# Fitting a helical minibinder to an ankyrin-repeat protein

The surface we are covering is a largely hydrophobic stretch of helices, rich in phenylalanine, near the C-terminus of our target, an ankyrin-repeat domain-containing protein from Bruchini.

Target, possibly one domain of the protein: MATFTPHTEKGRKELKETYFSAVNQGNLHLVTECLRRGQDPNSILDDSAALHIAAEKGDIGLGYILTADERTNVDIRMPSNRRTPLMLATQNERREFVQFLIKRGADSNCSAHNGYTALHIAVKIKCFGIVYDLVNSGANVRLFLTSFFQVFLTKIFS

Starting binder, with two helices: MSKQEKIFNLLYMENKIIETKMKKILREAKKIKDKKERKKFLKKGAKELESLADKFTKQVQAVLNQ

The predicted pose of the binder on its target:
């Protein structure tokens, strides 16, 4: 098994490229193999980790494989806007994936760079089911109502 | 109306009320030239919004617990 883990920068780059190609294709066997070969599940390519891609597509099988790896950060953030997989699943109306992420311990109170939480997204797109799933799982309603002006208040009181 | 719809309608409406009041506070604050008075006005407005958010949060929790 150790002989399958690349020890060079070129080998690690090739493994990462194979991994993300498999992720984008939904090739679950190849994704599993890349993870076994030492691919970091939290790696970012083109602003996304694999769990972001799975969430956007609603790919439950990929979600299971990724979150079965103990290293996986369920709340991993996109570099550009700090969005989590829960926010992407919500935006794309992937209710089953929202429920899956909640069950795997996703923090529904993470905020993106603009103060938006998954609950803000769900309300904006008027997705009743996802709003209910988030609130019922412990999404902080007070935070939802106040998050926009909390950044503003920090500037006033600073 | 389903519980899901009730929760959505309440959150949507409460968020709109908060957003509208915040925008009004910001518009009025822009009219205040004195920096110290403007900060005091914004402080008062922020406390009012937080109190309203607390009330609204209790309303959502009450519906959720039905």
């Amino acid at each position: 098994m150790a002989t399958f883990t690349p020890h060079t920068e070129k080998g690690r780059k090739e493994l990462k490229e194979t991994y993300f190609s498999a992720v984008n294709q939904g090739n679950l066997h190849l994704v599993t193999e890349c993870l076994r070969r030492g691919q970091d599940p939290n790696s970012i390519l083109d602003d996304s980790a694999a769990l972001h891609i799975a969430a956007e597509k609603g790919d439950i099988g990929l979600g299971y494989i990724l979150t079965a790896d103990e290293r996986t950060n369920v709340d991993i953030r996109m570099p550009s806007n700090r969005r989590t997989p829960l926010m992407l699943a919500t935006q794309n109306e992937r209710r089953e994936f929202v429920q899956f992420l909640i069950k795997r311990g996703a923090d529904s109170n993470c905020s993106a760079h603009n103060g938006y939480t998954a609950l803000h997204i769900a309300v904006k797109i008027k997705c009743f089911g996802i709003v209910y799933d988030l609130v019922n799982s412990g999404a902080n309603v007070r935070l939802f109502l106040t998050s926009f002006f909390q950044v503003f208040l920090t500037k006033i009181f600073s | 109306m389903s519980k899901q719809e009730k929760i959505f309608n309440l959150l949507y409406m409460e968020n709109k009320i908060i957003e509208t009041k915040m925008k009004k506070i910001l518009r009025e604050a822009k009219k205040i030239k004195d920096k110290k008075e403007r900060k005091k006005f914004l402080k008062k407005g922020a406390k009012e919004l937080e109190s309203l958010a607390d009330k609204f949060t209790k309303q959502v929790q009450a519906v959720l617990n039905q």

Every structure here is a computer prediction, and every outcome comes from comparing predicted interfaces, with nothing measured. Each step makes swaps in the best design so far, the parent sequence. The binder has 66 residues, so any higher number belongs to the target.

## 1. N15→D + F56→L + T57→N

We begin with N15 against target F144, F56 against L145, and T57 against V141 and R142, hydrogen-bonded to the latter's backbone. The modelled interface deteriorates. D15 and L56 keep their partners, but N57 retains only V141. The lost bond may matter, as may a charge beside an aromatic ring.

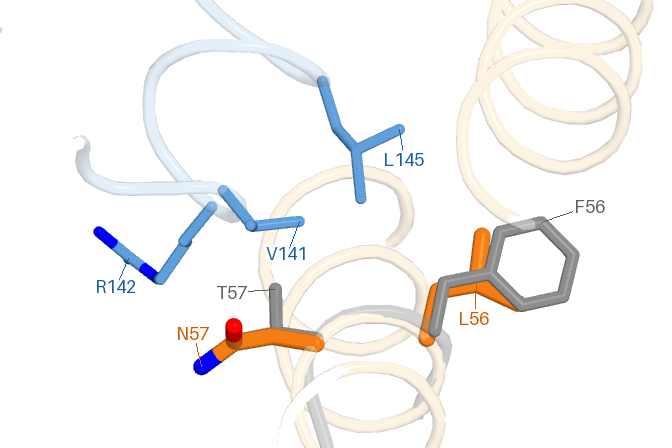
T57→N and F56→L near V141, R142 and L145, with old side chains gray, new ones orange and target residues blue. Only one of the repeated predictions is pictured each time, with dashes for its possible hydrogen bonds; the text goes by what most predictions agree on, which may be fewer bonds.

## 2. L11→K + Y12→F + K39→R

L11 nestles among target L119, V141 and F144, Y12 touches V123, and K39 grazes I156 and F157. Computed binding goes down sharply, and no reliable placement emerges. Burying lysine in a hydrophobic pocket is the likeliest cost, since the other swaps are conservative.

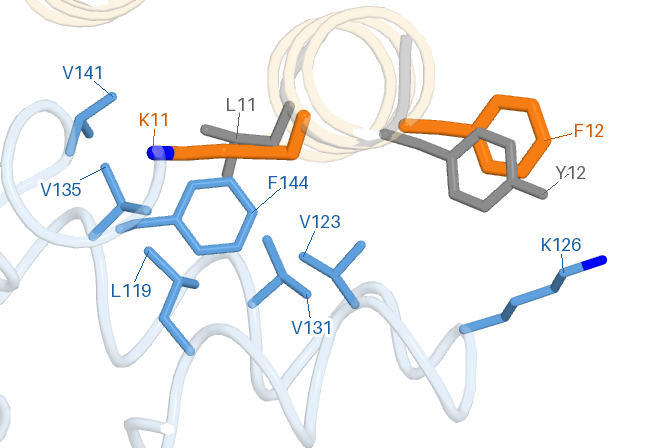
L11→K and Y12→F, laid onto the parent's pose, near target L119, V123, V141 and F144.

## 3. F8→I + L49→K

F8 lies across target V123, K126 and F128, while L49 meets F149. This variant scores far below the parent sequence, and its position is uncertain. Losing a broad ring and putting charge beside F149 could each be responsible.

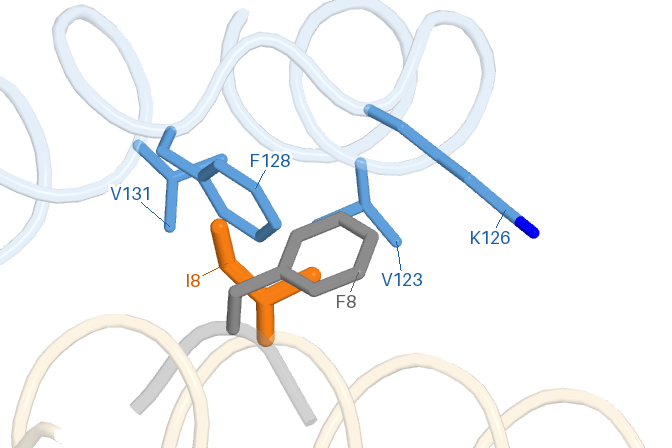
F8→I beside target V123, K126 and F128.

## 4. Q4→P + E19→K + M22→Q

Q4 rests on target Y132 and M22 on F149, while E19 has no stable partner. The modelled interface improves, and this becomes the parent sequence.

P4 touches both F128 and Y132, and K19 reaches F148. Q22 keeps F149 and adds a hydrogen bond to the backbone of L145. Proline often suits a helix's first turn, and glutamine offers both packing and a polar tip, but we cannot divide the credit.

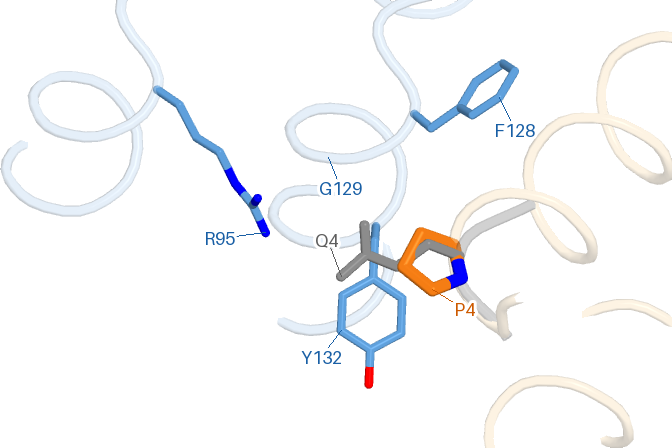
Q4→P beside target F128 and Y132.

## 5. F8→N + A53→I

F8 spans target V123, K126 and F128, and little A53 faces L145. The variant is predicted to bind more weakly. Although I53 reaches R142, L145 and T146, N8 keeps only F128. A small amide probably cannot replace the ring's hydrophobic surface.

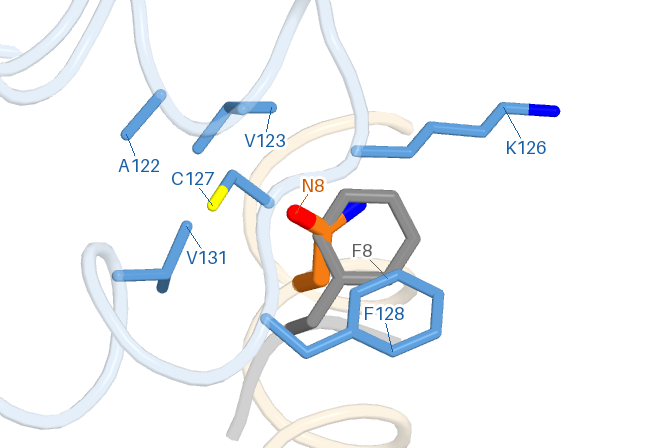
F8→N near target V123, K126 and F128.

## 6. I7→L + L49→G

I7 only brushes target V131, Y132 and V135, and L49 leans on F149. The modelled interaction gets weaker. L7 now sits firmly against all three neighbours, but G49 loses its contact, and L11 slips from L119 and V123. Glycine may also loosen the second helix.

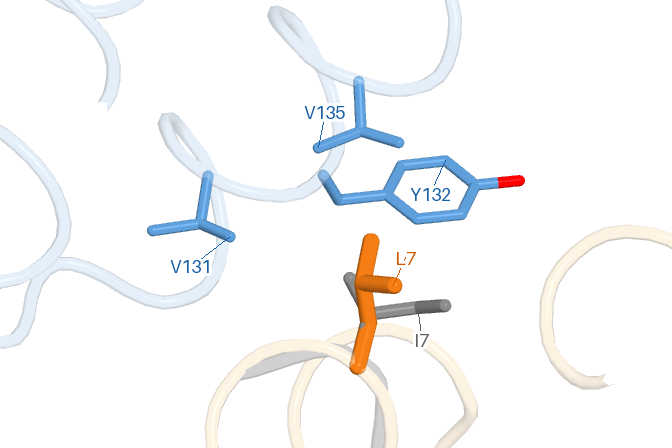
I7→L against target V131, Y132 and V135.

## 7. K3→E + E5→H

Near the binder's N-terminus, K3 touches target Y132 and E5 touches F128. Computed binding goes down. Both replacements keep those partners, and although L11 loses V123, the contacts offer no clear explanation.

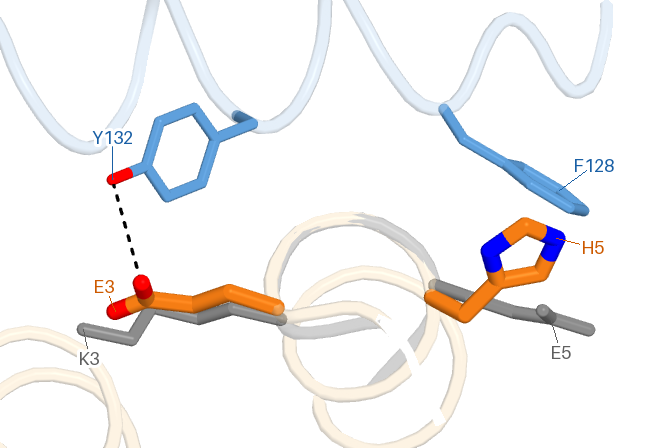
E5→H and K3→E beside target F128 and Y132.

## 8. N15→P + D54→N

N15 contacts target F144, and D54 forms a salt bridge with R142. The pair is predicted to bind more tightly, so we carry both swaps forward.

P15 fits against F144, L145 and F148, while N54 gives up the salt bridge and scarcely reaches R142. Proline usually strains the middle of a helix, but here its compact, nonpolar ring seems to suit the hydrophobic cluster.

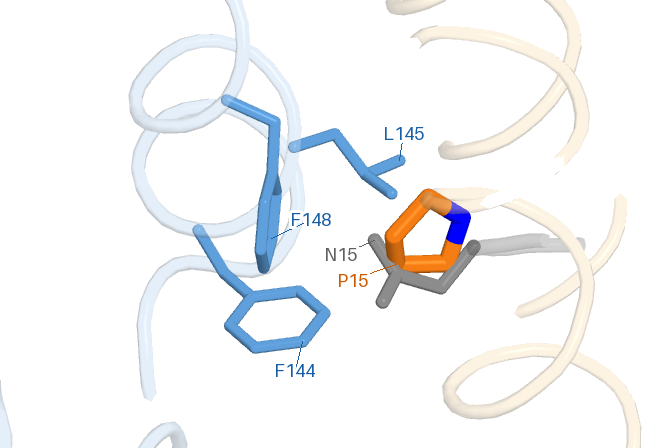
N15→P against target F144, L145 and F148.

## 9. N54→D + T57→A

N54 skims target R142, and T57 lies against V141 and R142. Computed binding is essentially unchanged, and the parent sequence stays. D54 restores the salt bridge, and A57 keeps both neighbours. Either the bridge and the threonine hydroxyl contribute little, or the effects cancel.

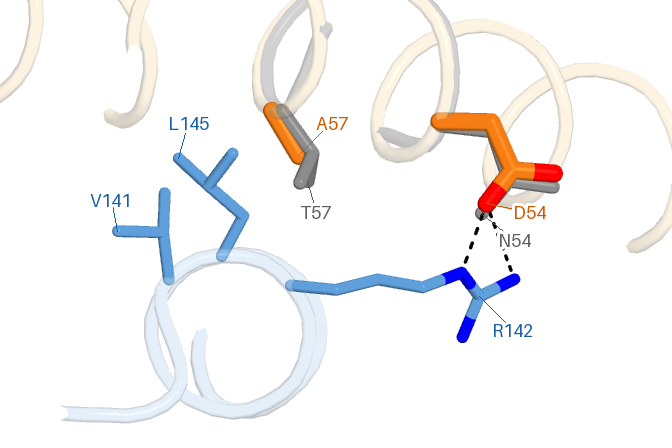
T57→A and N54→D near target V141, R142 and L145.

## 10. L11→Q + Q22→V + E50→L

L11 touches target L119 and F144, and E50 meets F149 and L153. Q22 lies on F149 and F152, its hydrogen bond now going to the backbone of F148. The modelled interface deteriorates badly, leaving no trustworthy arrangement. Plausibly, glutamine is too polar for the pocket, and valine cannot supply that hydrogen bond.

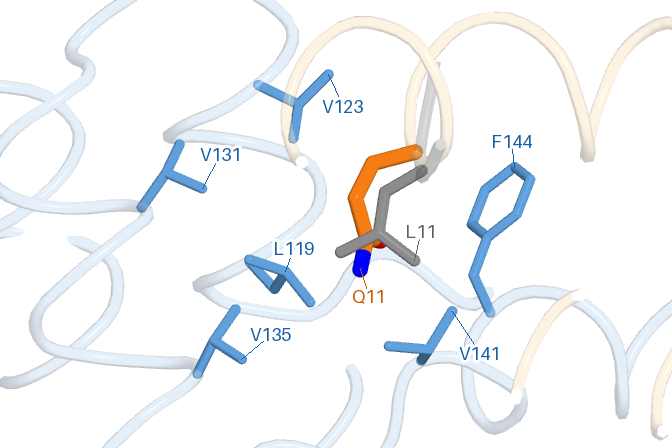
L11→Q among target L119, V123, V141 and F144.

## 11. E5→M + L11→F + A46→G

E5 rests on target F128, L11 on L119 and F144, and A46 on F152 and F157. The result scores far below the parent sequence.

F11 reaches widely, adding V123, F128, V131, V135 and V141. Yet M5 and G46 lose their partners, F8 and Y12 leave K126, and P15 leaves L145. The larger ring may displace its neighbours, so extra contacts at one position need not mean a better fit.

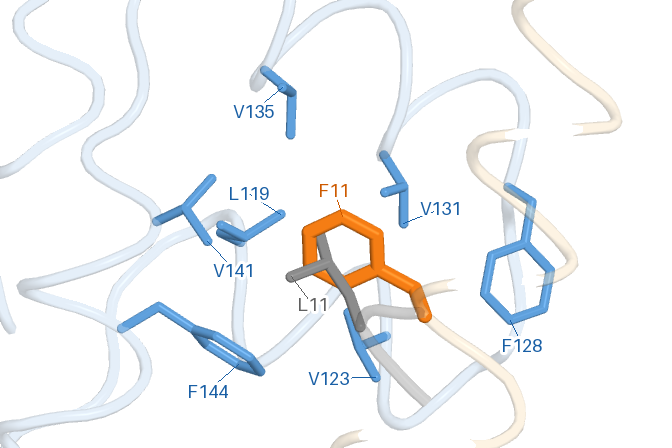
L11→F among target L119, V123, F128, V131 and F144.

## 12. F56→Y + V60→F

F56 has only glancing contact with target L145, and V60 sits on V141. The modelled interaction gets much weaker. Y56 stays marginal. F60 adds V135, but T57 loses V141 and L64 loses N136, suggesting that the ring crowds this end of the helix.

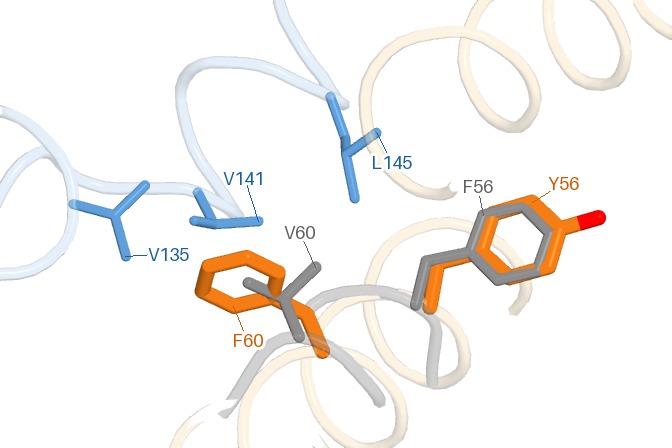
V60→F and F56→Y near target V135, V141 and L145.

## 13. K3→M + A53→E + L64→R

K3 meets target Y132, A53 now faces F149, and L64 covers V135 and N136. Computed binding falls steeply, and the binder cannot be placed with confidence. Putting charges at two nonpolar contact positions is a reasonable suspect.

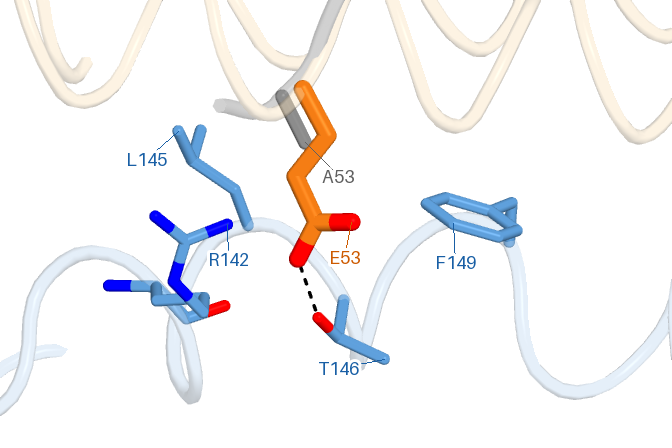
A53→E near target R142, L145, T146 and F149.

## 14. L11→M + F56→L + V60→L

L11 sits against target L119 and F144, F56 grazes L145, and V60 touches V141. The variant is predicted to bind far more weakly, with no dependable binding geometry. All three replacements are hydrophobic, so shape may matter here, but we have no contacts to confirm it.

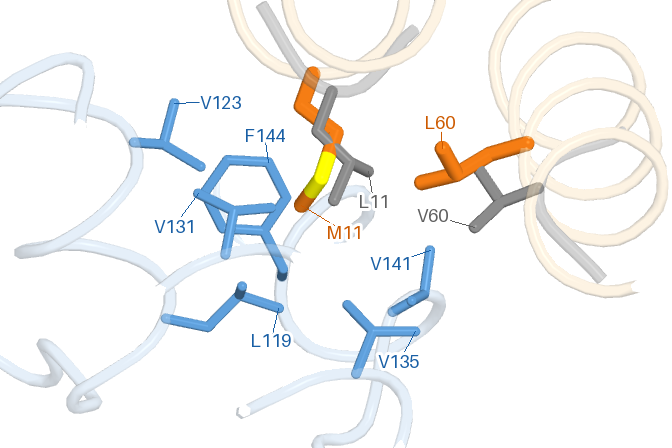
L11→M and V60→L near target L119, V135, V141 and F144.

## 15. K19→E + E50→S

K19 lies along target F148, and E50 along F149 and L153. The modelled interaction holds about steady, and we keep the parent sequence. E19 still touches F148, while S50 only brushes R142 and F149. Both positions appear tolerant, at least when changed together.

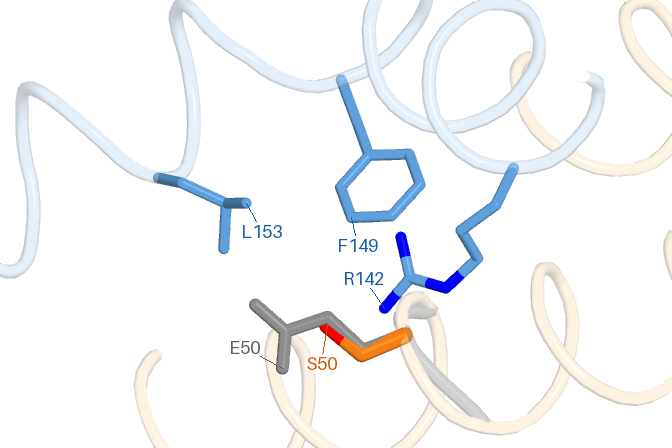
E50→S near target R142, F149 and L153.

## 16. Q22→R + L49→E + A53→V

Q22 bonds to the backbone of target F148 and shares F149 and F152 with L49, while A53 also touches F149. The modelled interface deteriorates markedly.

R22 preserves glutamine's contacts, but E49 loses F149, and V53 trades it for R142, L145 and T146. Farther along, K43 and A46 lose F157. Added charge and bulk probably unsettle this aromatic patch.

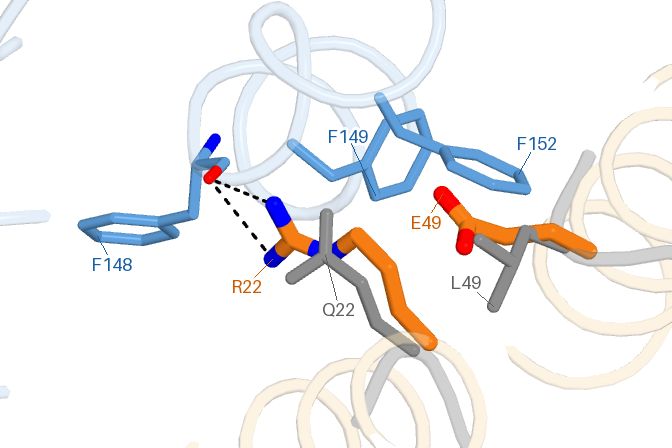
Q22→R and L49→E beside target F148, F149 and F152.

## 17. P15→F + T57→V

P15 fits against target F144, L145 and F148, and T57 against V141 and R142. Computed binding goes down a long way. V57 keeps its partners, and F15 keeps its own while adding H120. However, Y12 loses K126, I18 loses F149 and Q22 loses F152, hinting that the large ring shifts the first helix.

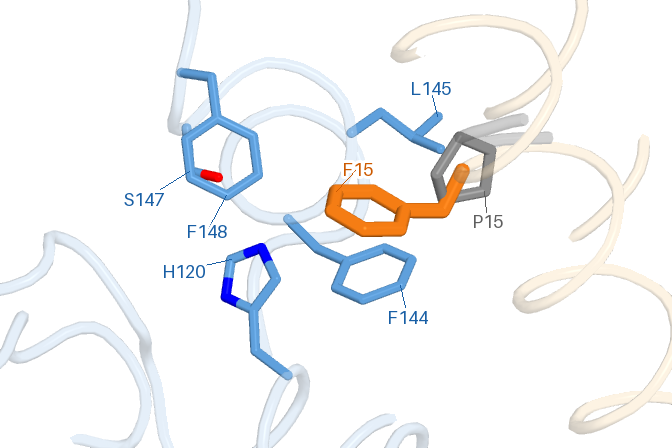
P15→F near target H120, F144, L145 and F148.

## What this target wants

The best design comes from step 8 and carries Q4→P + N15→P + E19→K + M22→Q + D54→N. It scores far above the start, with a confidently predicted interface.

Final binder: MSKPEKIFNLLYMEPKIIKTKQKKILREAKKIKDKKERKKFLKKGAKELESLANKFTKQVQAVLNQ

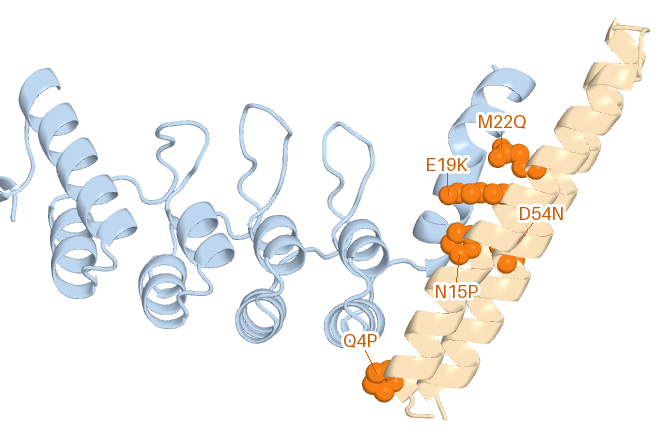
The final complex, target pale blue and binder pale orange, with side chains that differ from the start as orange spheres.

Since swaps always came in groups, these preferences are inferences. On the binder's first helix, the predictions favor aromatic F8 over target V123, K126 and F128, leucine at 11 against L119 and F144, and compact P15 against F144, L145 and F148. They also favor P4 beside Y132, and Q22 lying on F149 and F152 with a hydrogen bond to the backbone of F148.

On the second helix, they favor hydrophobic L49 and small A46 and A53 against target F149, F152 and F157, then V60 on V141 and L64 on V135. Binder positions 19, 50 and 54 look more forgiving, and the salt bridge to R142 seems dispensable.

The predictions argue against charged or polar replacements at the binder's hydrophobic contacts, glycine at 46 or 49, and extra bulk at 11, 15, 53 or 60. This surface appears to reward nonpolar side chains sized to let both helices stay seated.